Researcher: A phenylalanine on a target loop sits among several side chains of our nanobody. The target is a bacterial TfoX N-terminal domain-containing protein.

Target sequence: MAYSENIAQRIRSSLEHLANVEEKKMFGSLAFMVNGKMCLTAGPKRMMCRIDPKLHEQEVRKIGCSTVVMRGRNYKGYIHVQEENLKQENDFEHWIELALDFNEQLTSKGK

Starting nanobody: EVQLVESGGGLVQPGRSLTLSCAASGFTDSIYYMGWYRQAPGKQRELVAAIDGDETSYIDSVRGRFTISRDNAKNSIYLQMNSLRPEDTALYYCARLDIEPDSGKFSDYWGQGTQVTVSS

Predicted structure:
Amino acid sequence: MAYSENIAQRIRSSLEHLANVEEKKMFGSLAFMVNGKMCLTAGPKRMMCRIDPKLHEQEVRKIGCSTVVMRGRNYKGYIHVQEENLKQENDFEHWIELALDFNEQLTSKGK
Amino acid sequence: EVQLVESGGGLVQPGRSLTLSCAASGFTDSIYYMGWYRQAPGKQRELVAAIDGDETSYIDSVRGRFTISRDNAKNSIYLQMNSLRPEDTALYYCARLDIEPDSGKFSDYWGQGTQVTVSS
């Protein structure tokens, strides 16, 4: 039982320029909290990204992406991206940028 | 007034089975994760099994012997524990982590625990 250390370290490195990042273990996953809000998680074979819900439909069409579903409910703005589809740095950076952009929006509106 | 209530613990002989149950009540809609932790005397609490949407995960020492499952209609999770060993003796806790979807904030919830004792 372990999240991917490759995903976790890549996320950690991408966020090291930020002041208010906390890591929270979530069972078999590792969540990265930015300004007190979940931003990204590292799972065993995938990353979860929280992005602007307005971008969900266009972004989820990318290969290796799926909507987070809990008890039959779809959560717009929450996307799983398979680790296999994050090997290219441009692909990884894309998701990081989307997640950080949305987190910044939330921080600006909600303090 | 959210609650997690565990049940099903007991004293059993090595090699026997137990099923633990955890009933959740009072929770609103959220992205959530649930699992089982255990704490043996003098040891730190350790994760045992977790369920994340459709994925399950286990620590190595219980893989193949324990099975976590969920019944959404009863708002419950279960831990089927087969081939129990003395080292499985512990207080078993149900745990839940909620992510509020609009804010992204986390809330942790823990049950009171149910004792499992594996002894001759």

How do the variants compare?

Modeller: Every structure and binding effect here is computed, and none is measured. Numbering is sequential along each chain, with no antibody scheme. Each step compares one nanobody mutation with the template, the best design so far.

Researcher: E55 in CDR2 lies against target R46 and forms a salt bridge with it. Does E55F gain or lose affinity?

Modeller: It gains predicted affinity and becomes the template. The ring rests against target P44, K45 and R46. Covering the proline and the hydrocarbon stems of those basic residues probably outweighs the lost salt bridge.

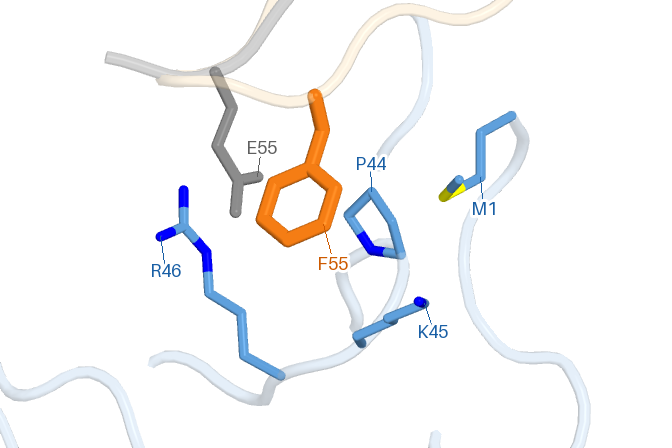
E55F beside target M1, P44, K45 and R46, with the old side chain gray, the new one orange and target residues blue. The close-ups each come from a single predicted structure, whose polar contacts are dashed; the text goes by what most predictions agree on, which may be fewer bonds.

Researcher: S103 in CDR3 has a backbone hydrogen bond to target R50. Is S103W beneficial, detrimental or neutral?

Modeller: Strongly detrimental in the prediction. No reliable bound arrangement emerges, so I can only suggest that tryptophan is too bulky where this loop meets the target's strands.

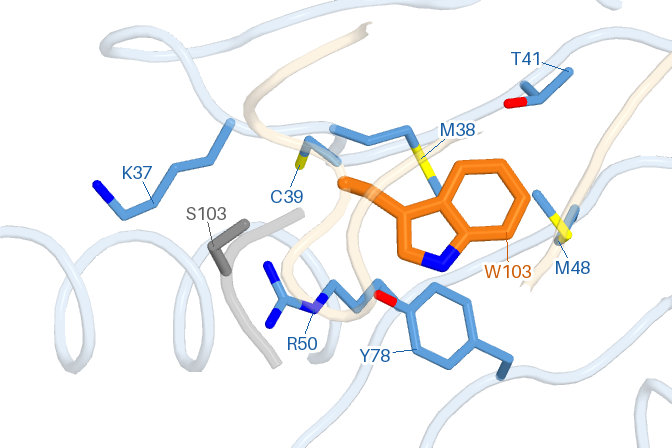
S103W laid onto the template's pose, near target K37, M38, R50 and Y78.

Researcher: If we make S103M at that same R50 contact, do we lose affinity?

Modeller: Yes, predicted affinity falls sharply. Methionine finds no stable partner, the R50 bond disappears, and binder L97 loses target K24. Even a flexible long side chain seems to unsettle the loop, so serine stays.

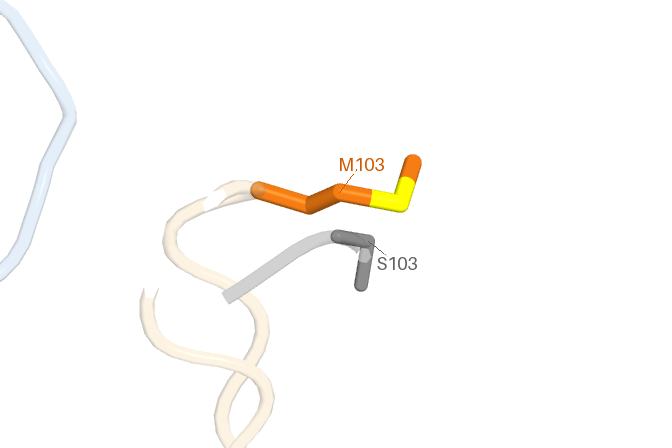
S103M, with the old binder laid onto the new pose and no target residue close enough to draw.

Researcher: I31 in CDR1 nestles against target V68, Y75 and Y78. Is binding preserved, improved or reduced following I31Q?

Modeller: Predicted binding is greatly reduced, and the nanobody cannot be placed with confidence. A polar amide probably pays to shed its water and gets little back from this valine and tyrosine patch.

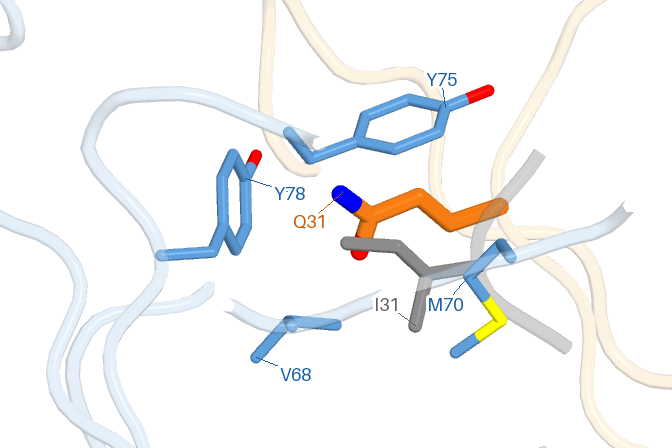
I31Q with target V68, M70, Y75 and Y78.

Researcher: Does I31L, at the same patch, impair binding?

Modeller: Yes, modelled binding is impaired. Leucine touches target M70 and Y78 but leaves V68 and Y75, while binder L97 loses target K24. Hydrophobicity alone seems insufficient, and isoleucine's branching near the backbone may matter. We keep I31.

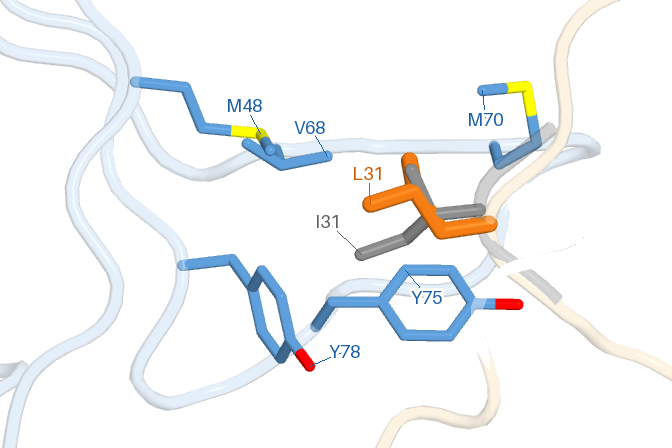
I31L with target M48, V68, M70, Y75 and Y78.

Researcher: F106 in CDR3 covers target strand residues K24, M26, A31, M33 and M38. Tell me whether F106I gains or loses affinity.

Modeller: It gains computed affinity and joins E55F in the template. Isoleucine touches only target K24 and M33. Binder I99 picks up target M26, while binder N75 loses a hydrogen bond to target R71 and binder L97 loses target K24. A smaller side chain may let the loop settle better, though the contacts alone don't explain the gain.

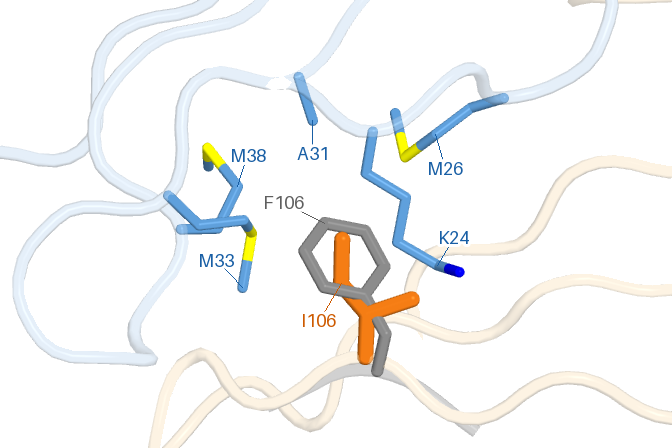
F106I with target K24, M26, A31, M33 and M38.

Researcher: S30 in CDR1 makes a backbone hydrogen bond to target Y75. Choose a label for S30M: beneficial, detrimental or neutral.

Modeller: Neutral, as predicted, so the template stands. Methionine keeps that bond and adds no contact, which suggests the backbone does the work here.

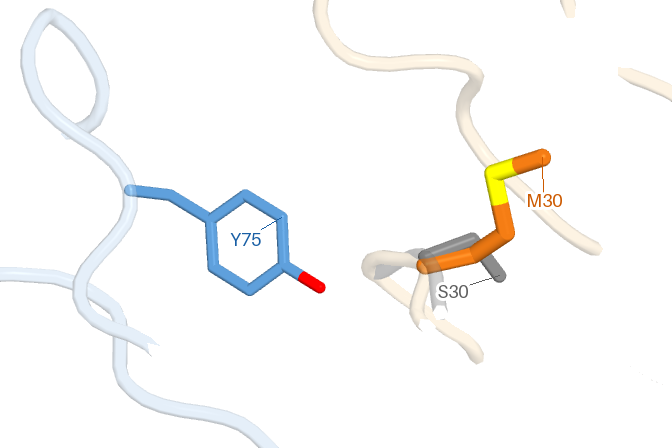
S30M beside target Y75.

Researcher: If we put a charge at that Y75 contact with S30R, do we lose affinity?

Modeller: No, predicted affinity is about the same. The backbone bond persists, apparently indifferent to side-chain length or positive charge. The template keeps serine.

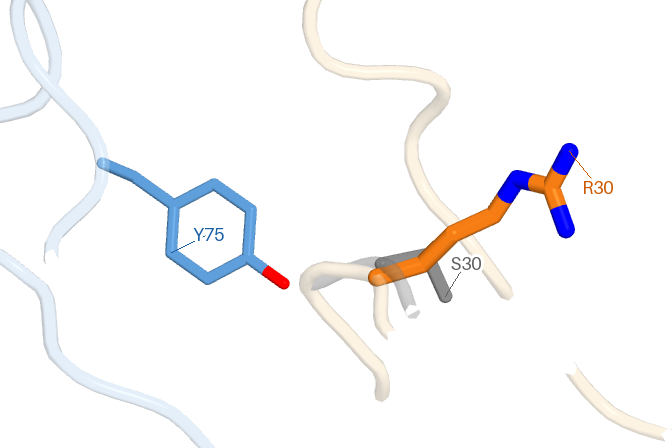
S30R beside target Y75.

Researcher: M34 in CDR1 only grazes the target's loop phenylalanine, F27. Is binding preserved, improved or reduced with M34W?

Modeller: Preserved in the model, and the mutation is not carried forward. Tryptophan also just brushes F27, and binder I99 loses target M26. The position seems too peripheral for extra bulk to help.

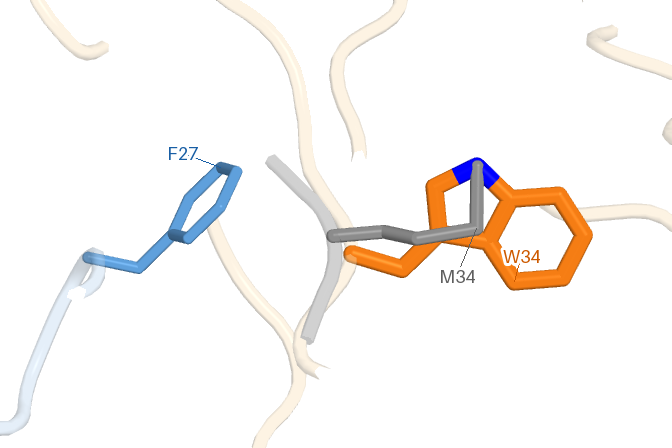
M34W near target F27.

Researcher: Binder I106 rests on target K24 and M33. Does I106H impair binding?

Modeller: Yes, predicted binding is severely impaired. Histidine touches the same pair, binder D29 gains a salt bridge to target R71, and binder D52 gains a backbone hydrogen bond to target R46. Those contacts don't explain the loss, but a polar ring may be poorly suited to this methionine-rich surface.

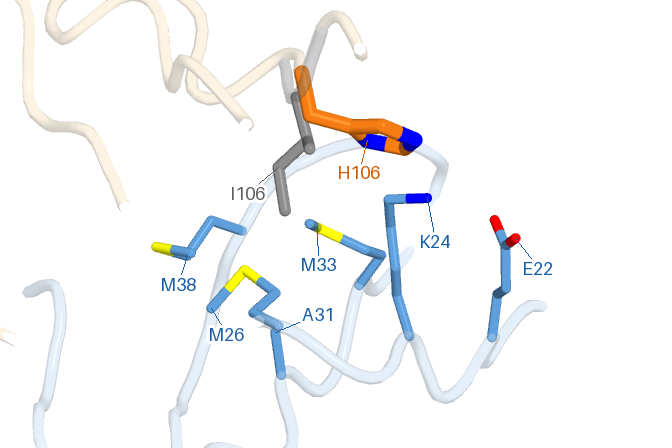
I106H with target E22, K24, M26, A31, M33 and M38.

Researcher: With I106 in the template, binder I31 still touches target V68, Y75 and Y78. Does I31L gain or lose affinity in this setting?

Modeller: It again loses predicted affinity. This time leucine keeps those partners and adds target M70, and binder N75 regains its bond to target R71. Lost contacts therefore cannot account for both results, and isoleucine may simply fit with less strain.

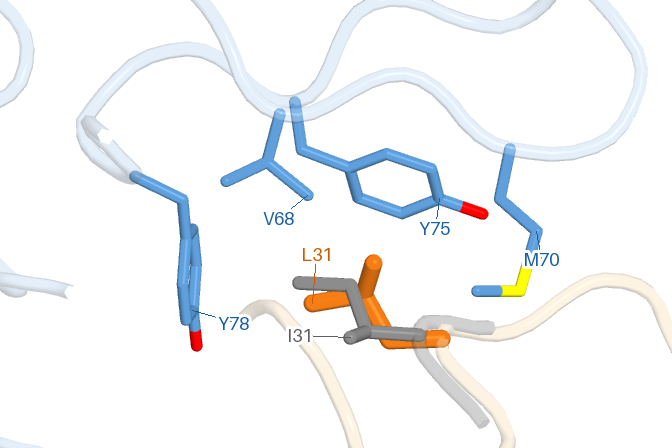
I31L with target V68, M70, Y75 and Y78.

Researcher: Back at binder I106, against target K24 and M33, would you label I106V beneficial, detrimental or neutral?

Modeller: Neutral by prediction, so isoleucine stays. Valine holds both partners, and binder N72 now touches target R71. A compact, branched hydrocarbon seems sufficient here.

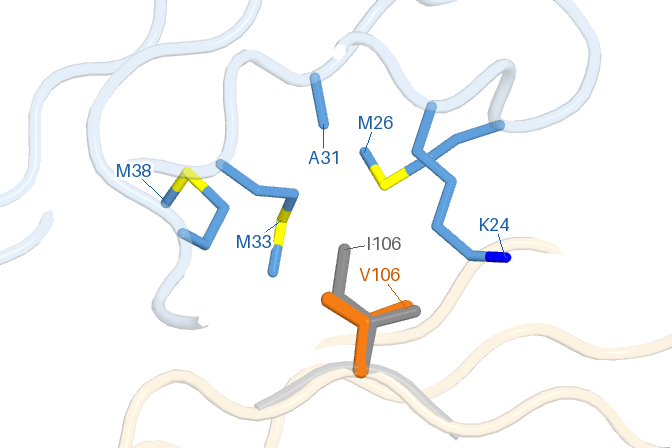
I106V with target K24, M26, A31, M33 and M38.

Researcher: G104 in CDR3 hydrogen-bonds with target M38, backbone to backbone. If we make G104L, do we lose affinity?

Modeller: Yes, computed affinity falls steeply, and there is no trustworthy pose to inspect. Glycine probably allows a close approach to the strand, or a backbone bend, that leucine cannot manage.

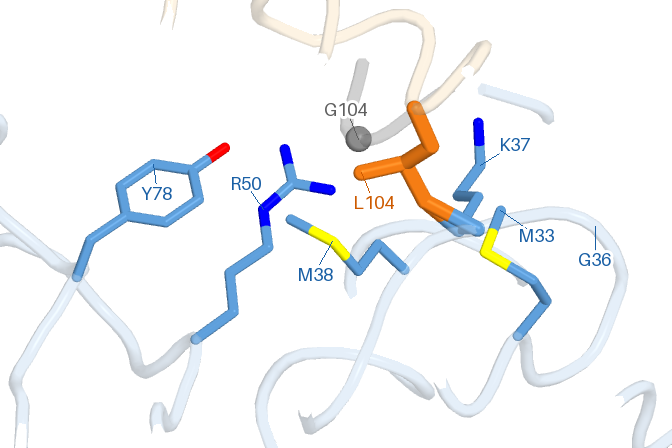
G104L with target M33, G36, K37, M38, R50 and Y78.

Researcher: D29 in CDR1 leans on target R73 and forms a salt bridge with it. Is binding preserved, improved or reduced after D29A?

Modeller: Greatly reduced in the model. Alanine has no lasting contact, and the nanobody shifts. Binder S30 loses its bond to target Y75, and binder I31 leaves target V68 and Y75. Binder Y33, L47 and S57 gain target M70, G28 and P44, respectively, without compensating. The aspartate likely anchors CDR1, and we keep it.

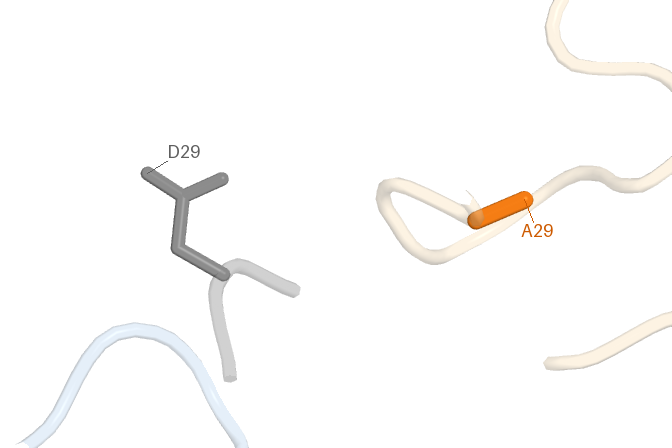
D29A, with the old binder laid onto the new pose and no target residue near enough to show.

Researcher: L97 in CDR3 contacts target M26 and F27. Does L97A impair binding?

Modeller: No, it improves predicted binding and enters the template. Alanine retains only F27, but binder I31, Y33 and I106 gain target M48, S29 and M26, respectively. Removing bulk may let the surrounding loops sit closer.

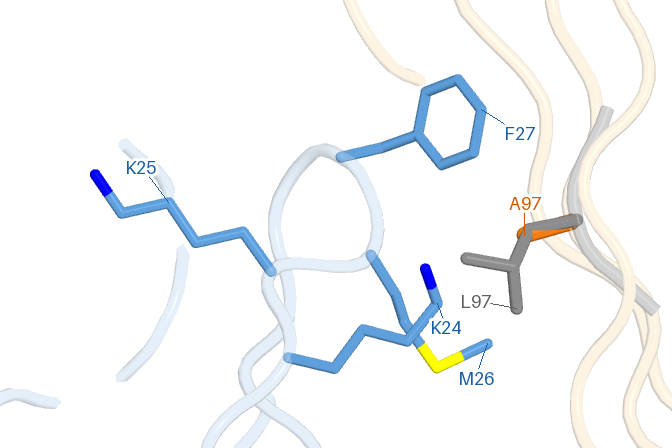
L97A with target K24, K25, M26 and F27.

Researcher: Binder S103 still has its backbone bond to target R50. Tell me whether S103T gains or loses affinity.

Modeller: Neither; expected affinity is essentially unchanged, and serine stays. Threonine keeps the bond, presumably because it is small enough to fit where methionine and tryptophan are not.

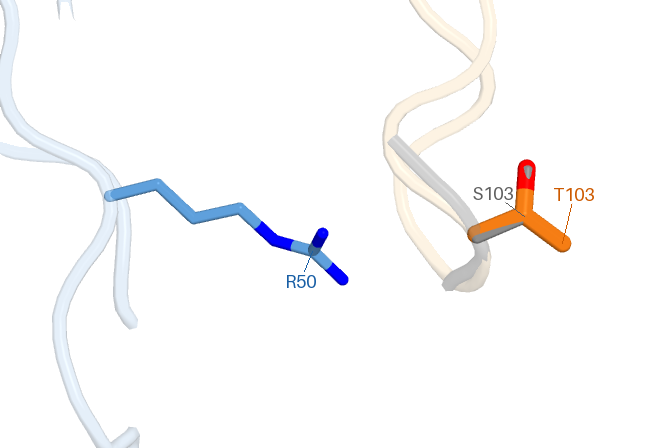
S103T beside target R50.

Researcher: Binder G104 pairs with the backbone of target M38. Which label fits G104R: beneficial, detrimental or neutral?

Modeller: Detrimental, by a large predicted margin. Arginine brings its positive charge close to target K37, and binder S103 loses its bond to target R50. Repulsion may contribute, but uncharged leucine also fares badly, so losing glycine is the likelier shared cause.

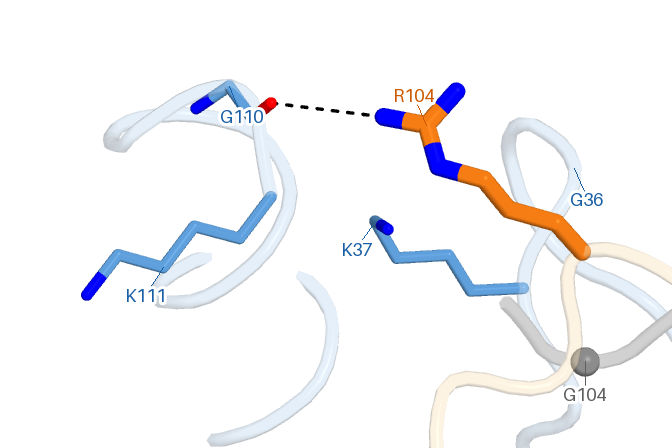
G104R, with the old binder laid onto the new pose, near target G36, K37, G110 and K111.

Researcher: Which variant ranks highest overall?

Modeller: The one combining E55F, L97A and F106I. Its predicted binding is far better than that of the starting nanobody, and its interface is modelled with confidence.

Final nanobody: EVQLVESGGGLVQPGRSLTLSCAASGFTDSIYYMGWYRQAPGKQRELVAAIDGDFTSYIDSVRGRFTISRDNAKNSIYLQMNSLRPEDTALYYCARADIEPDSGKISDYWGQGTQVTVSS

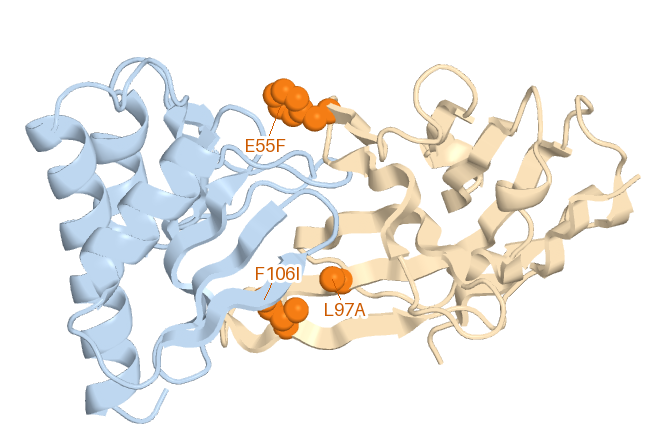
The final complex, with the target pale blue, the binder pale orange and the side chains changed by E55F, L97A and F106I as orange spheres.

Researcher: What does this target want from a binder?

Modeller: The predictions favor closely fitted nonpolar surfaces, held in place by backbone bonds and acidic side chains. Target F27 is surrounded by binder Y33, Y37, L47, A50, A95 and A97, with alanine preferred to leucine at 97. Elsewhere on the binder, they favor phenylalanine at 55 against target P44 and R46, isoleucine at 31 against target V68, Y75 and Y78, and isoleucine or valine at 106 against target K24 and M33.

CDR3 does best with serine or threonine at 103 and glycine at 104, preserving the backbone bonds to target R50 and M38. Binder D29 is worth keeping beside target R73, although the final model shows only packing there. Binder D52 and D108 form salt bridges with target R46 and K24, but no step tests them. Binder positions 30 and 34 tolerate the mutations tried without benefit.

The predictions argue against bulk at binder 103 or 104, polar side chains at 31 or 106, leucine at 31, and trimming the aspartate at 29 to alanine.